Designing a minibinder against a Hyphomicrobiales pyridoxamine 5'-phosphate oxidase putative domain-containing protein

The target had this sequence: MTDGGNPASDQDGSAPSNRSAHDLLPSDLVALAQGGVSVVIGCCDRHGNPLSGIGLGARIDPAGCIRVFAKRATNAPLLAAIAEGARVAVTFSRAIDHASFQVKAHGAGVRDADPGDHPEILRQCMVFRDELIEIGLPPQVANSWVNADMADVVAISFRPCQAFMQTPGPGAGAPVSVP

The binder began as this one: MRIFGYGFIFINDGDIRFVVVVIVDDNNDIKLVVFPIDEDDEEEIREELAEDREEVARRLLDRYS

The two are predicted to dock like this:
Amino acid sequence: MTDGGNPASDQDGSAPSNRSAHDLLPSDLVALAQGGVSVVIGCCDRHGNPLSGIGLGARIDPAGCIRVFAKRATNAPLLAAIAEGARVAVTFSRAIDHASFQVKAHGAGVRDADPGDHPEILRQCMVFRDELIEIGLPPQVANSWVNADMADVVAISFRPCQAFMQTPGPGAGAPVSVP
Amino acid sequence: MRIFGYGFIFINDGDIRFVVVVIVDDNNDIKLVVFPIDEDDEEEIREELAEDREEVARRLLDRYS
Repeated sequence: MTDGGNPASDQDGSAPSNRSAHDLLPSDLVALAQGGVSVVIGCCDRHGNPLSGIGLGARIDPAGCIRVFAKRATNAPLLAAIAEGARVAVTFSRAIDHASFQVKAHGAGVRDADPGDHPEILRQCMVFRDELIEIGLPPQVANSWVNADMADVVAISFRPCQAFMQTPGPGAGAPVSVP
Repeated sequence: MRIFGYGFIFINDGDIRFVVVVIVDDNNDIKLVVFPIDEDDEEEIREELAEDREEVARRLLDRYS
């Protein structure tokens, strides 16, 4: 309820506020993130050591919150750092053409994935698996990339503060533009 | 170890920069190999990825391994 009362550091602007994803991402990137793409999650622990993990997909709700899905068992150090308040980066990359972008957030919540999300997680996993096979991964490898017990899946939930294009070539790393 | 440049993903956060390379090891397991990079490296890598992702992955693994 209270706003903390002292805004002495707000004017620095060094850390943009978390926002609605729909304010940062045009509709084609919102669709890309939910299209069955590679999801890599990154953060740093409190000592500055990088941590990374593979996600299974993402949903962006109408309110602009992003939920990134990941296996708990294979991402434990990453999830622990996030639960302790680490800033997060999530990179979305389409397998067939490497169209890519990254979102950043000052923090995220971690909780069990809602069972209502399971069908969409599975749909995205199947799309990504099929695209990996199409670009040349052996089916065994593609299956292992997306294989998950739904009971082991968590949602990493956040409102992003920044978004950057990561598609290889000119413009990589530039902030995303919303018309 | 087989190098597959399927997932060049740049993660940067303030002064901390790294790139993730996806490899498939001899057991057919997918691994994420993480390389710290500087600003000049990031720019060079971005420009080269448009040409040959697997060659860029090989160069990174050779440089930082």

Every structure and binding outcome here was computed, with no experimental measurement behind it.

In the first step, with Phe4→Ile, Phe10→Thr, Ile11→Phe and Leu60→Tyr, the predicted complex seemed far more tightly bound. At position 11, in the binder's first strand, isoleucine had rested on the target's Gly42, whereas the broader phenylalanine covered Cys43, Cys44, Arg87, Val88 and Ala89. Ile4 found the target's nonpolar Leu132 and Trp145, the backbone hydrogen bond at position 10 moved from target Gln102 to Lys104, and Tyr60 made no lasting contact. Burying more nonpolar surface probably helped, although the pose also shifted and no single mutation could be credited. This design became the parent, the best so far and the base for further mutations.

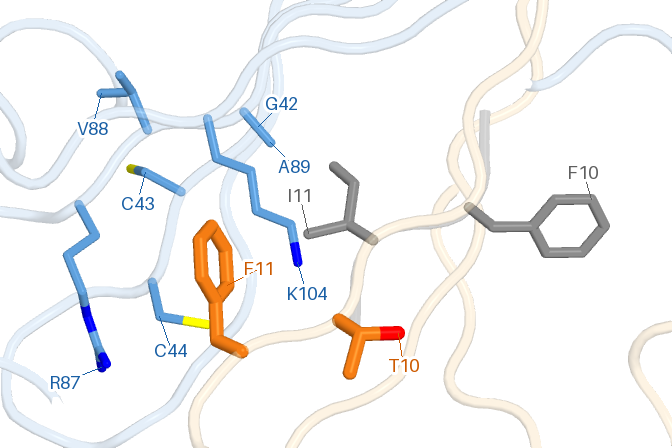
Ile11→Phe and Phe10→Thr near target Cys43, Cys44, Arg87 and Lys104, with the old binder laid onto the new pose, old side chains gray, new ones orange and target residues blue. These views use one predicted model apiece and draw its polar contacts as dashes; the description keeps to bonds found in a majority of the models.

Applied to that parent, Gly7→Ala and Asn12→Asp were predicted to favor binding. Glycine had only grazed the target's Thr91, while alanine's methyl group settled against both Thr91 and Val40. In the loop after the first strand, Asp12 turned a hydrogen bond with target Arg87 into a salt bridge. Either the closer fit or the charge pairing could have helped, and both mutations were carried forward.

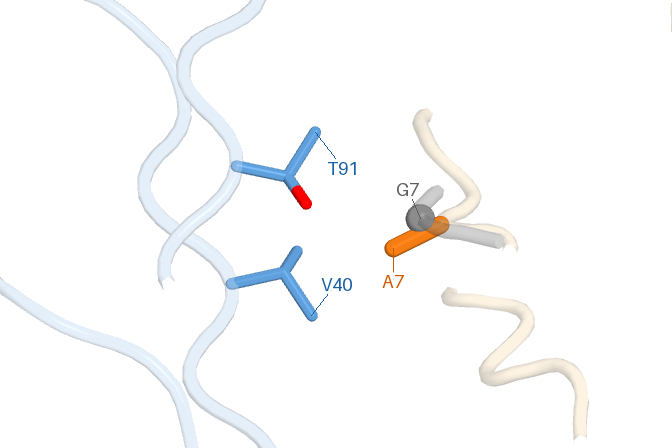
Gly7→Ala beside target Val40 and Thr91.

Judged against the new parent, Tyr6→Leu and Ile9→Trp conferred greatly diminished predicted binding. Tyr6 had brushed the target's Thr91 and Pro168, and Ile9 had lain against Ala89. The mutant could not be placed reliably on the target, so it was only a guess that tryptophan was too bulky for this strand position.

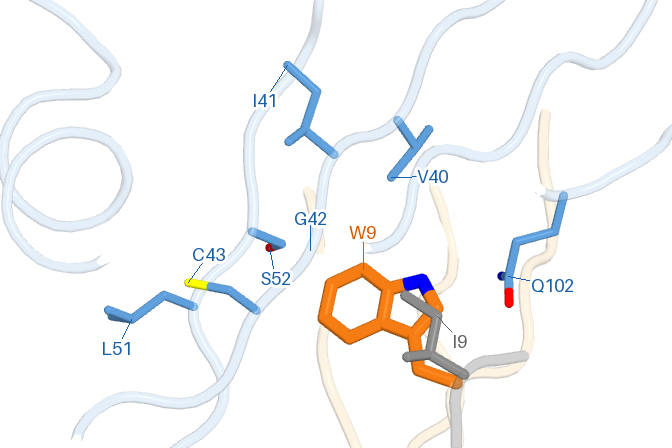
Ile9→Trp with target Val40, Gly42, Leu51 and Gln102.

Phe18→Met and Arg46→Met produced much looser modelled binding than the parent. In the second strand, Phe18 had spanned the target's Cys44 and Pro50, but methionine kept only Pro50. In the first helix, Met46 lost arginine's hydrogen bond to target Gln166 and most of its contact with Ala172. Methionine offers neither a flat ring nor a hydrogen-bond donor, and either loss may have mattered.

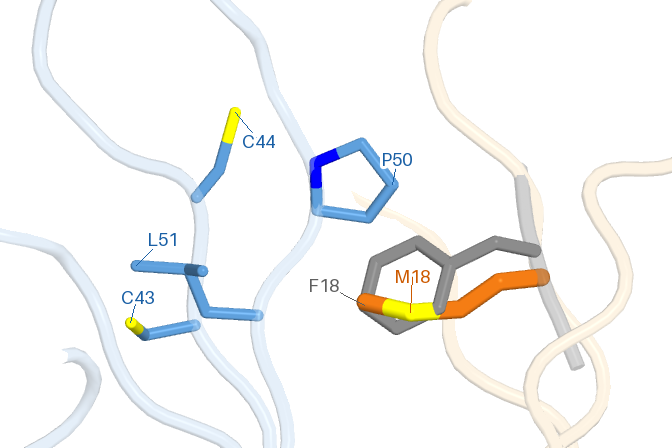
Phe18→Met near target Cys44 and Pro50.

When the binder underwent Ile4→Val, Phe11→Tyr, Ile30→Gln and Arg46→Phe, its complex was expected to form far less readily. Tyr11 hydrogen-bonded to the target backbone at Gly42, Cys43 and Arg87, but gave up Val88 and Ala89. Gln30 brought a polar group against target Ile54 and Trp145 while leaving Val141, and Phe46 lost the bond to Gln166. Val4 kept its nonpolar neighbors. The new hydrogen bonds apparently could not make up for the combined losses.

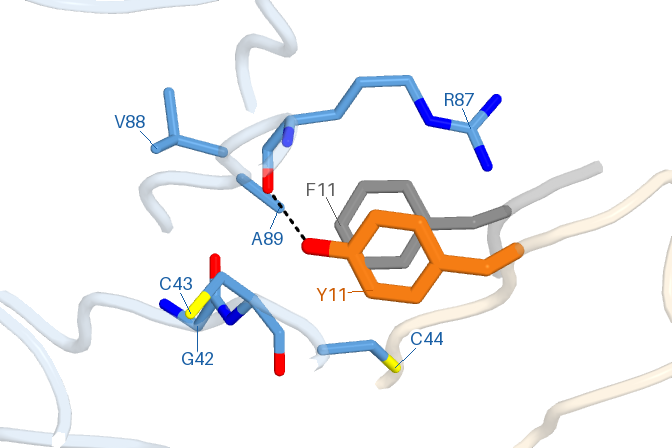
Phe11→Tyr among target Gly42, Cys43, Arg87, Val88 and Ala89.

With Ile9→Val, Phe11→Ile, Val20→Ala and Val22→Ile, the modelled complex seemed more loosely bound. Val9 still met the target's Ala89, and Ile22 exchanged Trp145 for Val40 and Ile54. But Ile11 reached only the target's Cys43 and Cys44, and Ala20 drew back from Val40 and Ser52. Those two smaller side chains probably left the interface underfilled.

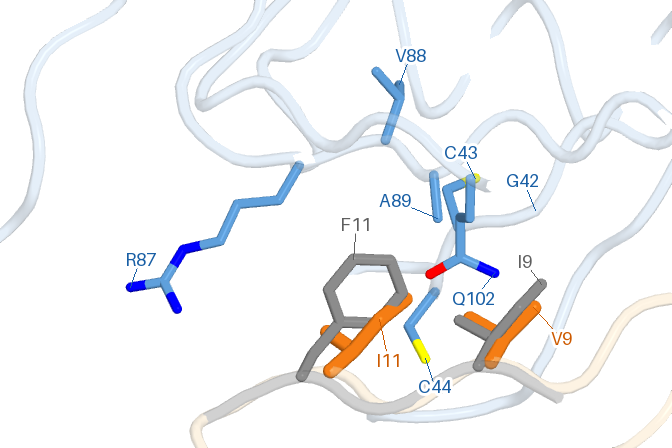
Phe11→Ile and Ile9→Val near target Cys43, Cys44 and Ala89.

Applied to the same parent, Phe11→Met and Asn28→Arg strongly disfavored binding in the prediction. Met11 let go of the target's Cys43 and Ala89, and neighboring Asp12 lost its salt bridge. Arg28, in the third strand, touched target Val141 just as asparagine had. A flexible chain may have filled the phenylalanine site poorly, though the added charge could also have contributed.

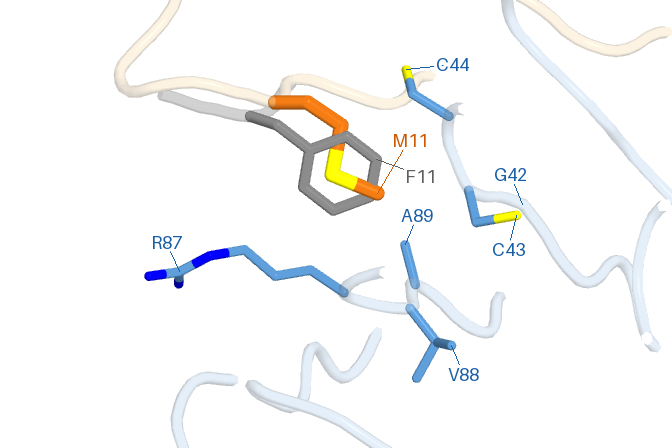
Phe11→Met with target Cys43, Cys44, Arg87, Val88 and Ala89.

Phe8→Ile, Phe11→Ile, Ile16→Thr and Ala50→Tyr, judged against the parent, conferred sharply diminished predicted binding. Ile8 added a backbone hydrogen bond to target Gln166, Thr16 stayed on Cys44, and Tyr50 reached Pro168 and Gly169. However, Ile11 again covered only the two cysteines, and the binder's Thr10 side chain and Arg46 lost hydrogen bonds. These losses may have outweighed the gains.

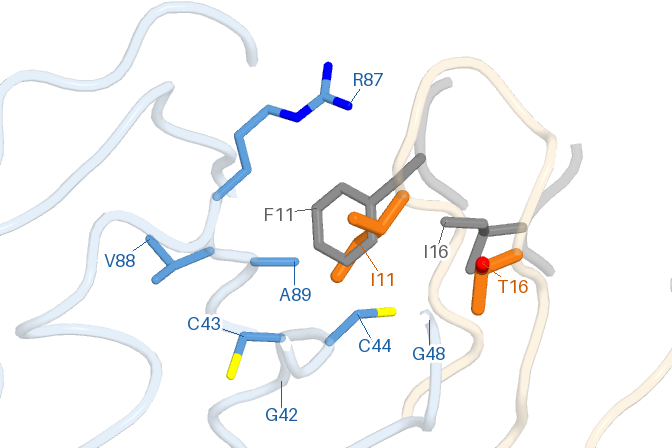
Phe11→Ile and Ile16→Thr near target Cys43, Cys44 and Gly48.

Ile3→Val and Phe8→Val, both in the first strand, produced tighter predicted binding than the parent. Val3 made only a glancing contact with target His98, and Val8 kept the existing backbone bond to Gln102. Valine favors strand geometry, but the contacts themselves did not explain the gain. This design took over as parent.

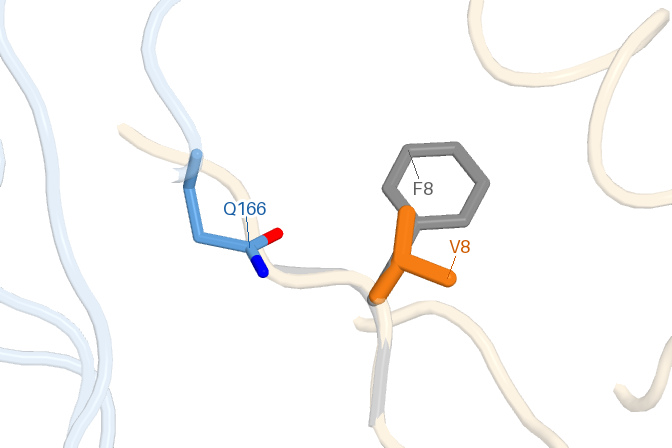
Phe8→Val near target Gln166.

After Tyr6→His and Val56→Thr, the complex was predicted to form much less readily. Tyr6 had rested on the target's Pro168, whereas the smaller histidine only skimmed it, along with Thr91 and Ser93. The binder's Thr10 also lost its side-chain bond to Lys104. Position 56, in the second helix, had no stable target contact either way, so any effect there was presumably indirect.

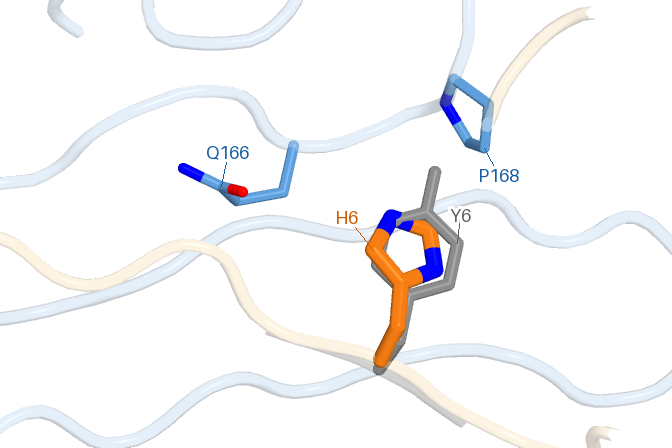
Tyr6→His beside target Gln166 and Pro168.

With Tyr6→His and Ala50→Glu, the modelled complex seemed about as tightly bound as the parent, which stayed in place. This time His6 held on to the target's Pro168 and formed hydrogen bonds with Ser93 and Gln166. Glu50 touched target Pro168 and Gly169, while Arg46 lost its bond to Gln166. Histidine could thus be tolerated, and the previous loss could not be blamed on it alone.

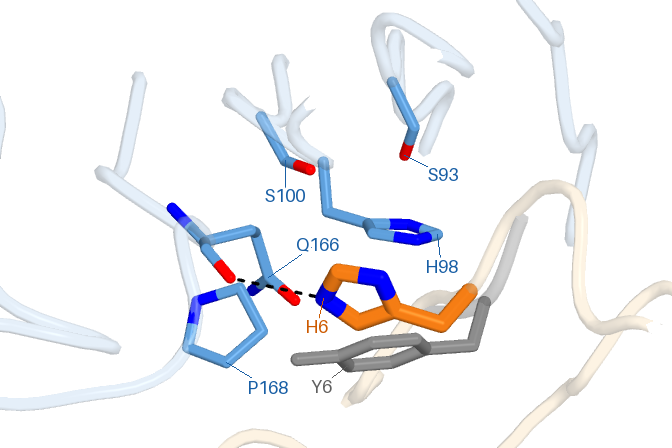
Tyr6→His with target Ser93, Gln166 and Pro168.

Applied to the parent, Val21→Leu and Val56→Thr were computed to disfavor binding. Neither position held a target contact before or after, so the interface offered no explanation. Thr56 had now appeared twice in weaker designs, perhaps because a polar group there unsettled the binder's own fold.

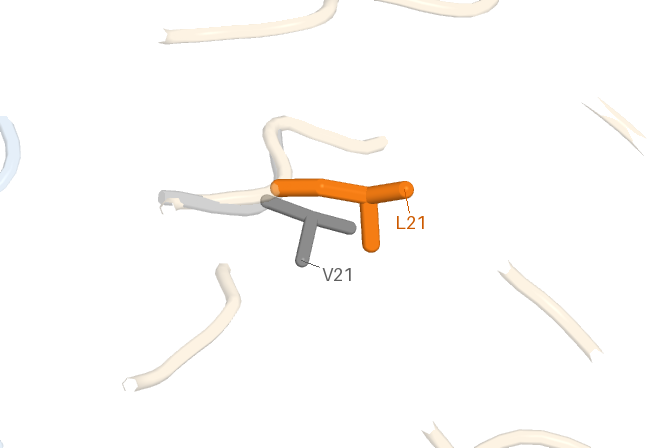
Val21→Leu, with no target residue close enough to draw.

Judged against the parent, Leu32→Tyr and Arg53→Ile conferred diminished predicted binding. In the third strand, Leu32 had fitted across the target's Ser52, Gly53 and Ile54, and tyrosine lost Ser52. Ile53 still touched target His98 but could not hydrogen-bond to it as arginine had. A poorer fit for the rigid ring was one possible cause.

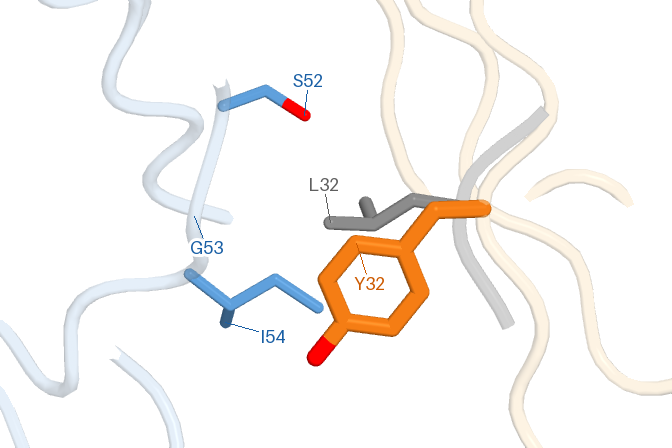
Leu32→Tyr against target Ser52, Gly53 and Ile54.

Phe11→Gln and Ala50→Tyr produced looser modelled binding than the parent. Tyr50 added the target's Gly169 to its contact with Pro168, but Gln11 retained only Cys44 from the patch phenylalanine had covered. A polar amide was probably a poor substitute for the ring.

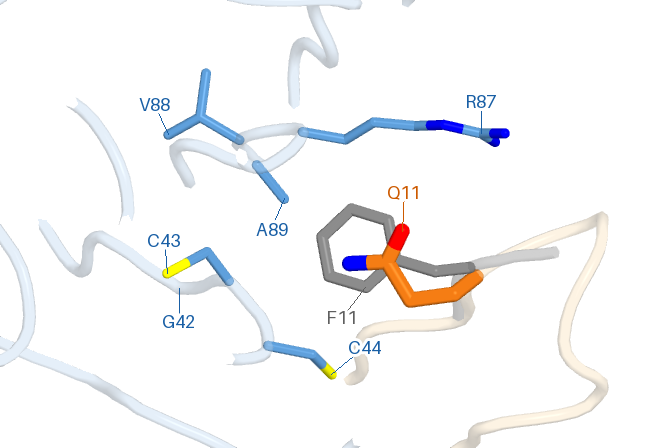
Phe11→Gln near target Cys43, Cys44, Arg87, Val88 and Ala89.

When the binder underwent Phe11→Ile and Asp52→Ala, its complex was expected to form less readily. Ile11 once more lost the target's Arg87, Val88 and Ala89, and a new salt bridge from binder Asp13 to Arg87 did not rescue it. Loop position 52 lay off the interface, which suggested, without proving, that hydrophobicity at position 11 was not enough without the ring's reach.

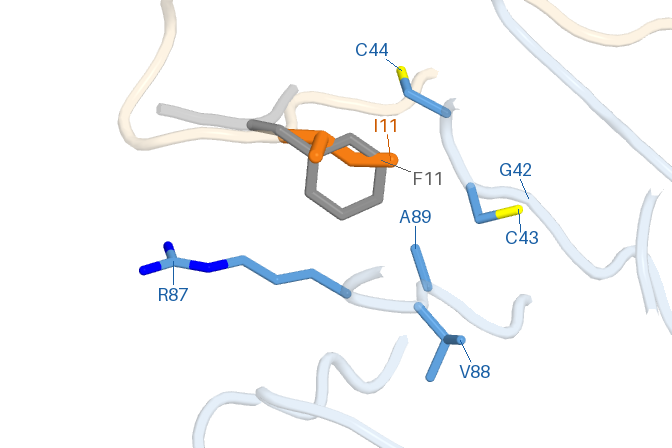
Phe11→Ile with target Cys43, Cys44, Arg87, Val88 and Ala89.

With Asp12→Glu and Arg53→Pro, the predicted complex seemed roughly as tightly bound as the parent, which was retained. Yet Glu12 gave up the salt bridge to target Arg87, Pro53 left His98, and Thr10 lost its side-chain bond to Lys104. Binder Ile4 did regain target Leu137. Those polar contacts therefore looked dispensable, perhaps because water competes for such partners.

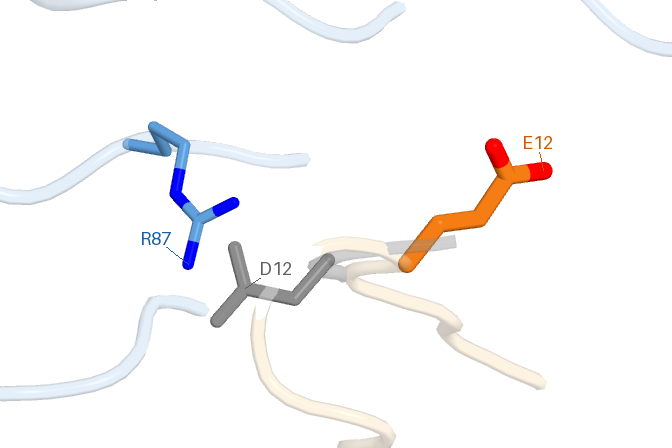
Asp12→Glu near target Arg87.

Applied to the parent, Phe11→Leu and Ala50→Leu were predicted to disfavor binding. Leu50 touched the target's Pro168 as alanine had, but Leu11 kept only Cys43, and Thr10 again lost its side-chain bond to Lys104. Incomplete coverage at position 11 was again the likeliest cause.

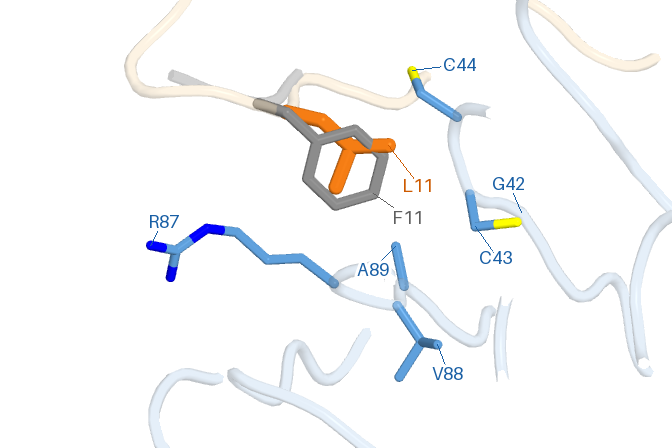
Phe11→Leu among target Cys43, Cys44, Arg87, Val88 and Ala89.

The best design overall came from the ninth step and carried the mutations of the first, second and ninth. It had a confidently modelled interface and was predicted to bind far better than the start.

Its sequence was: MRVIGYAVITFDDGDIRFVVVVIVDDNNDIKLVVFPIDEDDEEEIREELAEDREEVARRYLDRYS

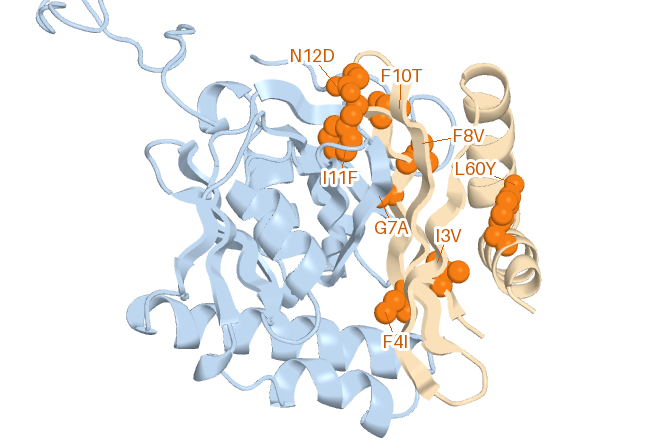
The whole final complex, with the target pale blue, the binder pale orange and side chains that differ from the start as orange spheres.

Taken together, the predictions favored a first strand with backbone hydrogen bonds from binder positions 4, 8 and 10 to the target's Ser38, Gln102 and Lys104. The clearest side-chain preference was phenylalanine at 11, spanning target Cys43, Cys44, Arg87, Val88 and Ala89. Every design that replaced it fared worse, though each carried other mutations too.

Around it, the predictions favored nonpolar side chains sized to their sites: small Ala7 against the target's Val40 and Thr91, Ile9 on Ala89, Phe18 on Pro50, Val20 by Val40 and Ser52, Leu32 across Ser52 to Ile54, and Ile4 and Ile30 around Trp145. The binder's Arg46 bond to Gln166 and the polar contacts of Asp12 and Arg53 seemed more negotiable. The changes to avoid, on evidence from combined mutations, were losing Phe11 or Phe18, adding bulk at 9 or 32, shrinking 20, and making 30 or 56 polar.